The target was a MafI family immunity protein from Bifidobacteriaceae.

Target sequence: MDIMKLCYEMAEKLRPYGEPYMSEFSKDFVNSAIRAGEPSVAIDAYLVEAWLHKSAPKELLIEAYNLLEPYECGDIHDDIADDLGVPRKVHSPDE

Starting minibinder sequence: SNVDLEGLTPEEAFLKVKRKMYRYVGRGMLAIRLGEATEEMKEEFIRQVQEYLEMMDELEAQI

Folding the sequences together gives this model.
């Protein structure tokens, strides 16, 4: 299984649920991150927007959250995990 | 923010700084979106992004 392929696919699945709530600058940044080979940045941005706006199915948000690495997660991701009913990811001091 | 580049080729270092920069910008934009960024925090955010971009330019020139 190719994790990068899964990340690109998830970014596109989440786009309609997150992108409509983003500023033009944020949309452009996220698109540039995807083009630069950093799709998990897009997953993160779309996940947060979709969660805040309750725009996406819970199961999709869980799937997206599970694709993020622990070093990619912060305080808001802990809140998301709690809301989704899944374990928080343990943050490593080193990546 | 600190980025450990020891032992990396210029290309490896460039990619590492790029990943850090995209993650940092994404997190900073989120903090601003949520109203959690003071003006001082926004100024530091801009300074740090400029530092990442300068590091990337310097490393790219060595590739």
């Amino acid at each position: 299984m190719d994790i990068m392929k899964l990340c690109y696919e998830m970014a596109e699945k989440l786009r309609p649920y997150g992108e409509p709530y983003m500023s033009e600058f944020s949309k452009d940044f996220v698109n540039s991150a995807i083009r630069a080979g950093e799709p998990s940045v897009a997953i993160d941005a779309y996940l947060v927007e979709a969660w805040l706006h309750k725009s996406a199915p819970k199961e999709l948000l869980i799937e997206a959250y599970n694709l993020l690495e622990p070093y990619e997660c912060g305080d808001i991701h802990d809140d998301i995990a709690d809301d989704l009913g899944v374990p928080r990811k343990v943050h490593s001091p080193d990546e | 923010s600190n980025v450990d580049l020891e032992g990396l080729t210029p290309e490896e270092a460039f990619l590492k700084v790029k990943r850090k920069m995209y993650r940092y910008v994404g997190r900073g934009m989120l903090a601003i979106r949520l109203g959690e960024a003071t003006e001082e925090m926004k100024e530091e955010f801009i300074r740090q992004v400029q530092e990442y971009l300068e590091m990337m330019d310097e490393l790219e020139a060595q590739i």

All structures and binding effects described here were predicted by computation, and none was measured.

The first candidate swapped Arg33 to Tyr in the first helix of the starting design, which had no reliable bound pose from which to read the arginine's contacts. Computed binding went down. The tyrosine variant could not be placed reliably either, leaving the decline unexplained, and the starting design remained the parent, the best design so far.

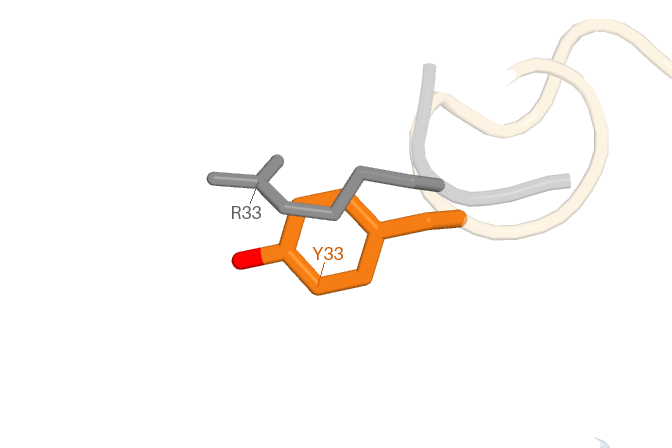
Arg33 to Tyr, with the old binder overlaid on the new pose; old side chains are gray, new ones orange and target residues blue, though none is near enough to appear here. Each close-up shows one of several predicted models, with close polar atoms joined by dashes; some don't hold up in repeat predictions, and the text doesn't count them.

The next candidate changed Glu36 to Arg in a binder loop, where the glutamate likewise had no assignable contacts. It was a better predicted binder and became the parent. A bound pose now emerged, with Arg36 just reaching the target's Ile76 and Asp79. A positive side chain probably suited the neighborhood of that aspartate better than a negative one.

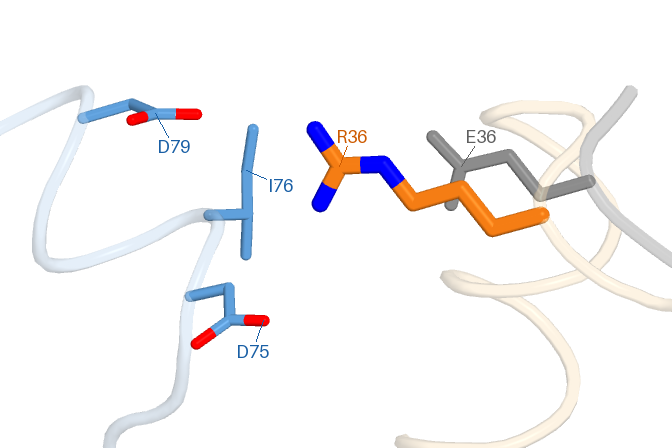
Glu36 to Arg, beside target residues Asp75, Ile76 and Asp79.

Arg36 to Leu then replaced the arginine that grazed target Ile76 and Asp79. Predicted affinity was far lower, and arginine stayed. The complex lost its defined arrangement, suggesting that a short hydrophobic group near the isoleucine could not substitute for arginine's reach and charge.

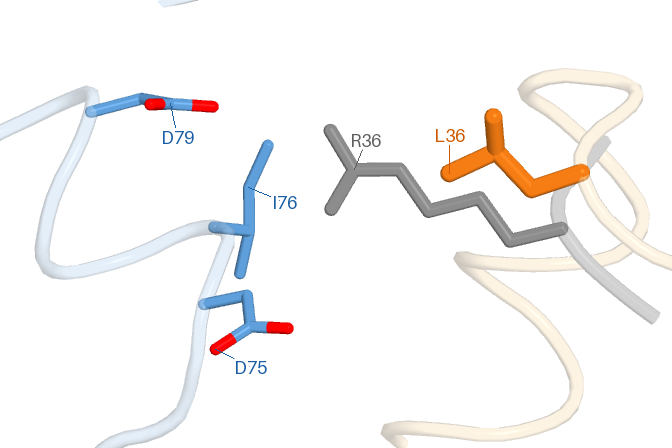
Arg36 to Leu, with the target's Asp75, Ile76 and Asp79.

In the binder's first helix, Lys18 to Phe altered a residue in light contact with target Ala36. The swap was predicted to be very harmful and was dropped. No dependable pose remained. The faint original contact did little to explain so large an effect, although a rigid, uncharged ring may have been a poor replacement for a flexible cation facing an acidic target.

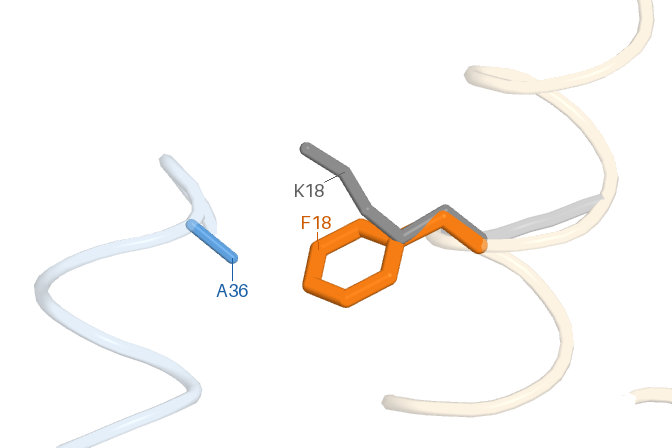
Lys18 to Phe near target Ala36, with the variant overlaid on the parent's pose.

Ala31 to Lys lengthened a side chain of the same helix that had no persistent contact with the target. Computed binding went up, and the swap was carried forward. Lys31 found no steady partner in this model either, while binder Arg23 stopped packing against target Glu72. The contacts did not account for the gain; longer-range attraction to the negatively charged target was one possibility.

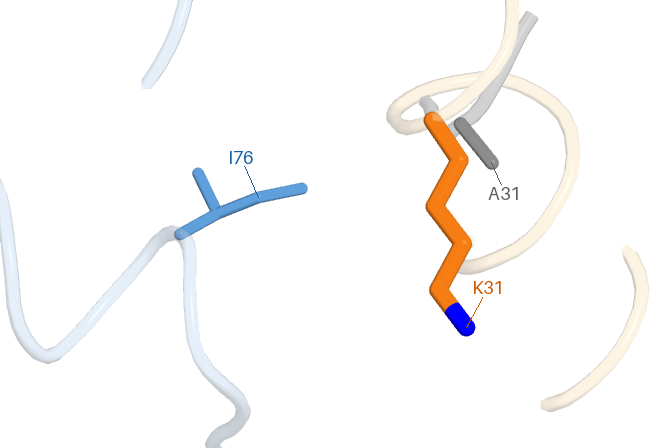
Ala31 to Lys, shown with target Ile76.

Another candidate swapped Arg33 to Lys, at a position that formed a salt bridge with target Glu49. It was a poorer predicted binder, so Arg33 was retained. Lysine kept the bridge, packed against Glu49 and hydrogen-bonded to the backbone of target Tyr21. Elsewhere, binder Arg19 gained a hydrogen bond to target Tyr71, and binder Arg23 gained one to target Ser40 along with packing against Glu72. These additions left the decline unexplained and showed that a longer contact list need not mean stronger predicted binding.

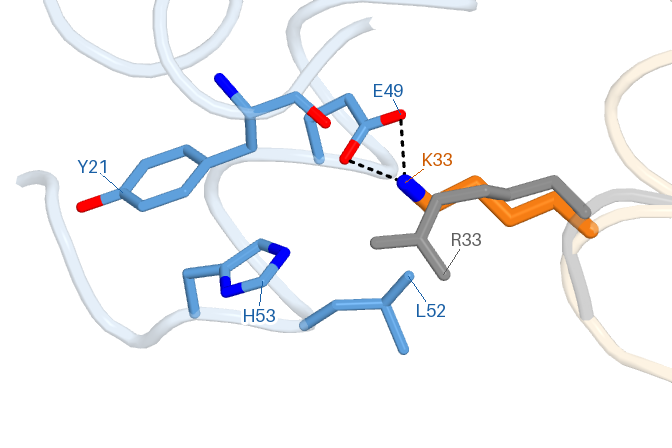
Arg33 to Lys, among target residues Tyr21, Glu49, Leu52 and His53.

Arg36 to Glu restored the starting loop residue in a parent whose arginine now rested against target Ile76 and formed a salt bridge with Asp79. The swap was predicted to diminish binding and was not kept. Glutamate made no lasting contact, and the pose shifted. Binder Arg19 lost its packing and salt bridge with target Glu38, which paired with binder Lys18, and binder Tyr22 lost its hydrogen bond to target Ser32. The loop arginine thus appeared to help position the whole helix.

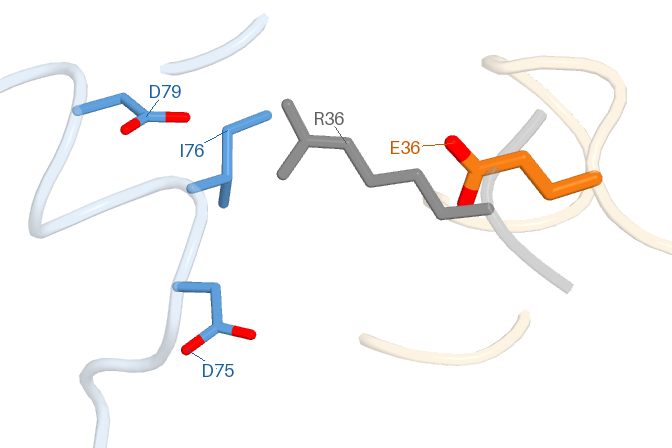
Arg36 to Glu, alongside target Asp75, Ile76 and Asp79.

Tyr22 to Glu replaced a binder ring that lay against target Phe29, Ser32, Ala33, Ala36 and Glu38 and hydrogen-bonded to Ser32. Computed binding fell sharply, and the parent stood. The variant had no trustworthy placement. Glutamate probably failed to cover this largely nonpolar patch, and it also would have brought a negative charge close to Glu38.

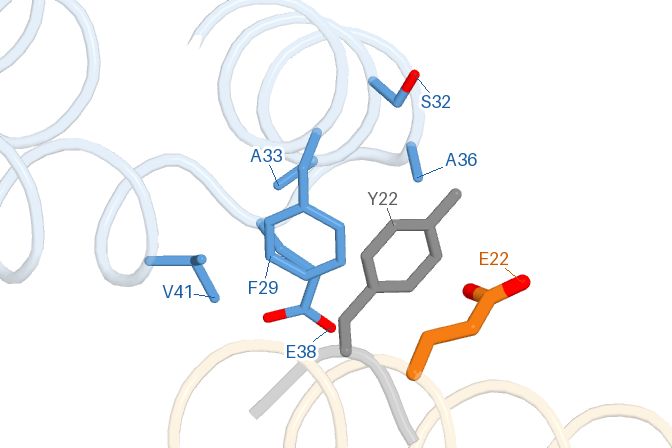
Tyr22 to Glu, with target Phe29, Ser32, Ala33, Ala36, Glu38 and Val41.

The neighboring swap, Arg23 to Trp, changed a residue that formed salt bridges with target Glu38 and Glu72 and both packed against and hydrogen-bonded to Tyr71. Predicted affinity was lower, and the candidate was set aside. Tryptophan settled against target Ser40, Val41 and Glu72, but that packing apparently did not repay the lost polar interactions.

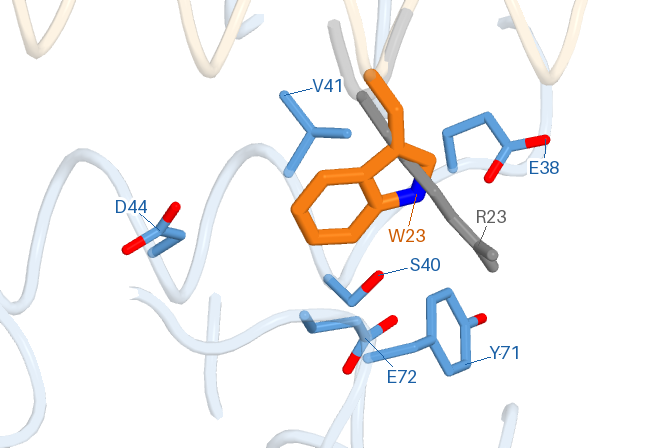
Arg23 to Trp, surrounded by target Glu38, Ser40, Val41, Asp44, Tyr71 and Glu72.

One helical turn along, Arg27 to Met replaced a side chain that only brushed target Tyr71, Glu72 and Cys73. This was predicted to boost binding greatly, and the candidate became the parent. Met27 packed against target His77. A flexible, nonpolar chain likely fitted here because it avoided the cost of partly burying a charge that had formed no salt bridge.

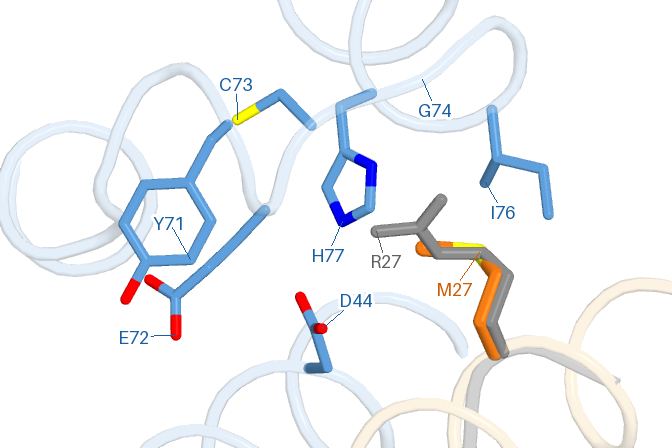
Arg27 to Met, with nearby target residues including Tyr71, Glu72, Cys73 and His77.

On this parent, Arg36 to Asn put a small neutral amide where arginine contacted target Ile76 and paired with Asp79. The result was a much poorer predicted binder, which was discarded. Asparagine held no stable contact, binder Leu30 lost its packing against target Asp44, and binder Leu34 lost its own against target Val48. Together with the leucine and glutamate results, this suggested that position 36 needed length and positive charge, and that merely avoiding an acid was insufficient.

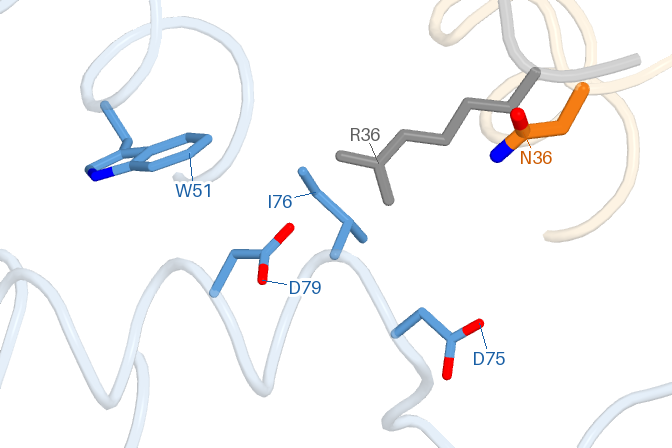
Arg36 to Asn, near the target's Trp51, Asp75, Ile76 and Asp79.

Arg19 to Tyr changed a binder residue that leaned on target Glu38 and formed a salt bridge with it. Computed binding went down steeply, so the arginine remained. The variant could not be positioned with confidence, plausibly because neutral tyrosine could not replace the charge pairing at this part of the helix.

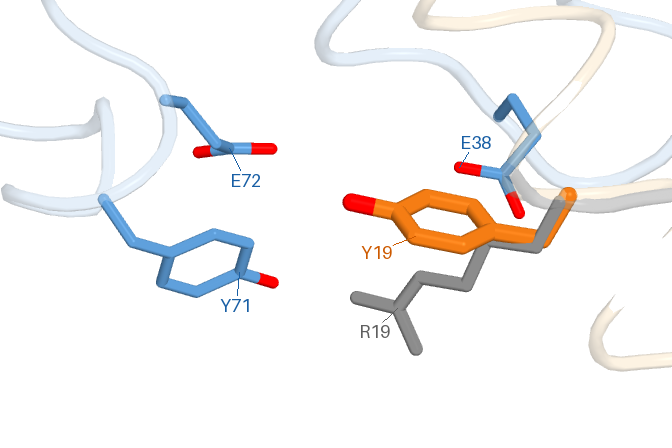
Arg19 to Tyr, with the variant overlaid on the parent's pose beside target Glu38, Tyr71 and Glu72.

The following candidate carried Leu30 to Phe, where leucine sat against target Asp44 and Val48. The swap was predicted to be strongly harmful and was rejected. No well-defined complex resulted. Since both side chains are hydrophobic, the size or flat shape of the ring was the likelier cause.

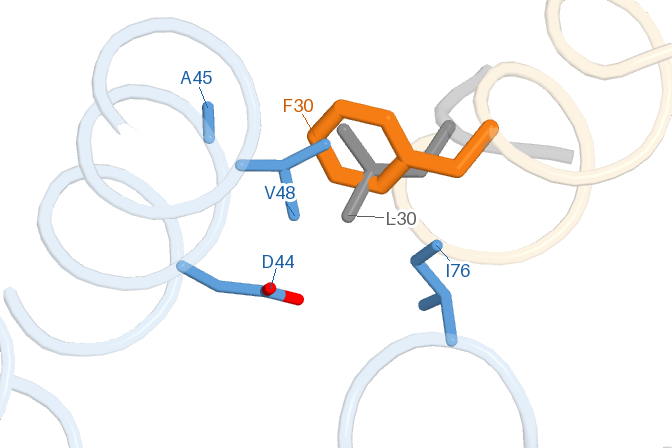
Leu30 to Phe, facing target Asp44, Ala45, Val48 and Ile76.

Tyr22 to Val put a small hydrophobic residue in place of the tyrosine that spanned target Phe29, Ser32, Ala33, Ala36 and Glu38. Predicted affinity was much lower, and tyrosine was kept. As with glutamate, a reliable pose disappeared, so an unfavorable charge could not explain both results. The shared cause was probably loss of the broad ring and its hydrogen bond to Ser32.

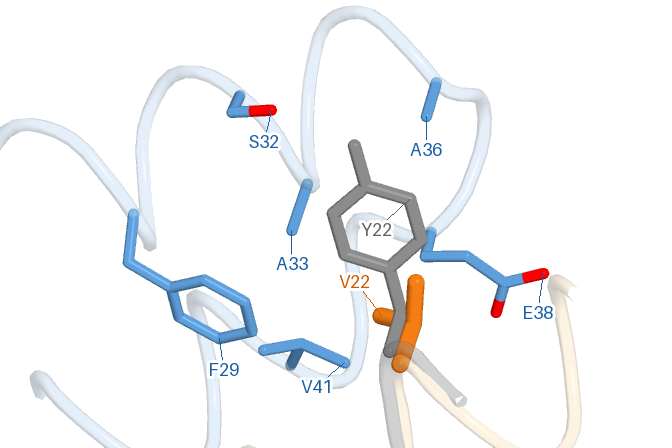
Tyr22 to Val, overlaid on the parent's pose with target Phe29, Ser32, Ala33, Ala36, Glu38 and Val41.

Leu34 to Phe enlarged a binder side chain nestled among target Val48, Leu52 and Ile76. This candidate was a far poorer predicted binder and did not replace the parent. Phenylalanine touched the same residues, but binder Leu30 no longer packed against target Asp44, nor binder Arg36 against target Ile76. The extra bulk may have held these neighbors away from the surface.

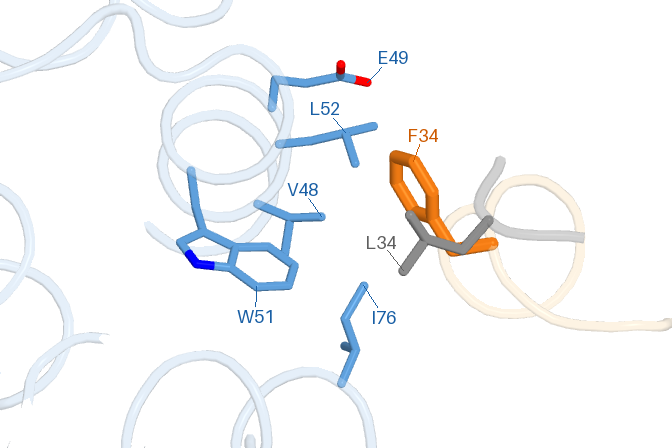
Leu34 to Phe, among target Val48, Glu49, Trp51, Leu52 and Ile76.

A further candidate combined Lys18 to Arg with Val25 to Met. In the parent, the lysine skimmed target Ala36 and the valine lay against target Phe29. The pair was predicted to be helpful, and both swaps were kept. Arg18 packed against Ala36 and hydrogen-bonded to its backbone, while Met25 reached target Phe25 as well as Phe29. Binder Lys31 also gained packing against target Asp94, and binder Arg33 a hydrogen bond to target His53, although binder Arg23 stopped packing against target Tyr71. The greater reach of either new side chain could have contributed, but neither swap was tested alone.

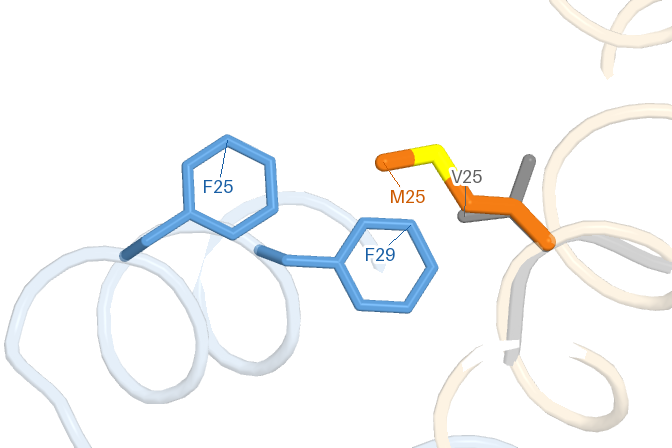
Val25 to Met, next to target Phe25 and Phe29.

This last candidate was the best overall, a far better predicted binder than the starting design, with a confidently modelled interface. It carried Lys18 to Arg, Val25 to Met, Arg27 to Met, Ala31 to Lys and Glu36 to Arg.

Final sequence: SNVDLEGLTPEEAFLKVRRKMYRYMGMGMLKIRLGRATEEMKEEFIRQVQEYLEMMDELEAQI

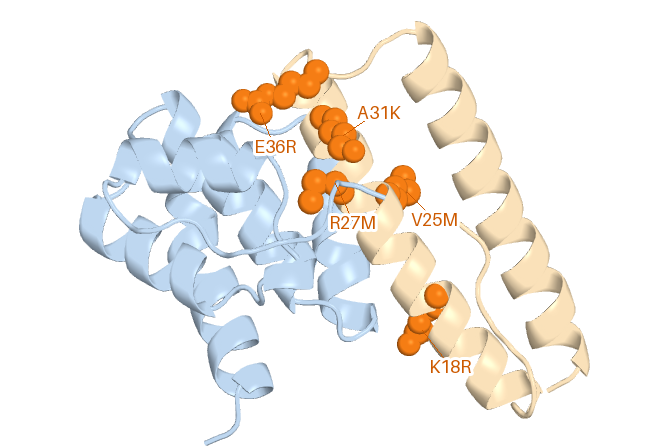
The final complex, with the target in pale blue, the binder in pale orange and side chains that differ from the start as orange spheres.

Overall, the predictions favored a binder helix with closely fitted hydrophobic side chains bordered by positive ones. Tyr22 supplied a hydrogen-bonding aromatic ring over the target's Phe29, Ser32, Ala33 and Ala36. Leucine was preferred to phenylalanine at binder position 30, against target Asp44 and Val48, and at position 34, against target Val48, Trp51, Leu52 and Ile76. Methionine was strongly preferred to arginine at position 27, beside target His77. Binder Met25 and Met29 covered target Phe25 and Phe29, although the former was introduced only in a pair and the latter was never varied.

Around this core, the models favored arginine at binder position 19 for target Glu38, at 23 for Glu38 and Glu72, at 33 for Glu49 and at 36 for Asp79. They also favored binder Lys31, which ultimately formed a salt bridge with target Asp94, and a long basic residue at position 18 near target Ala36. They disfavored aromatic replacements for these basic residues, extra bulk at the leucines, smaller or acidic substitutes for Tyr22, and shorter side chains at position 36. Positive charge appeared most useful where it could reach a partner, and even then its form mattered, since lysine did not match arginine in predicted binding at position 33.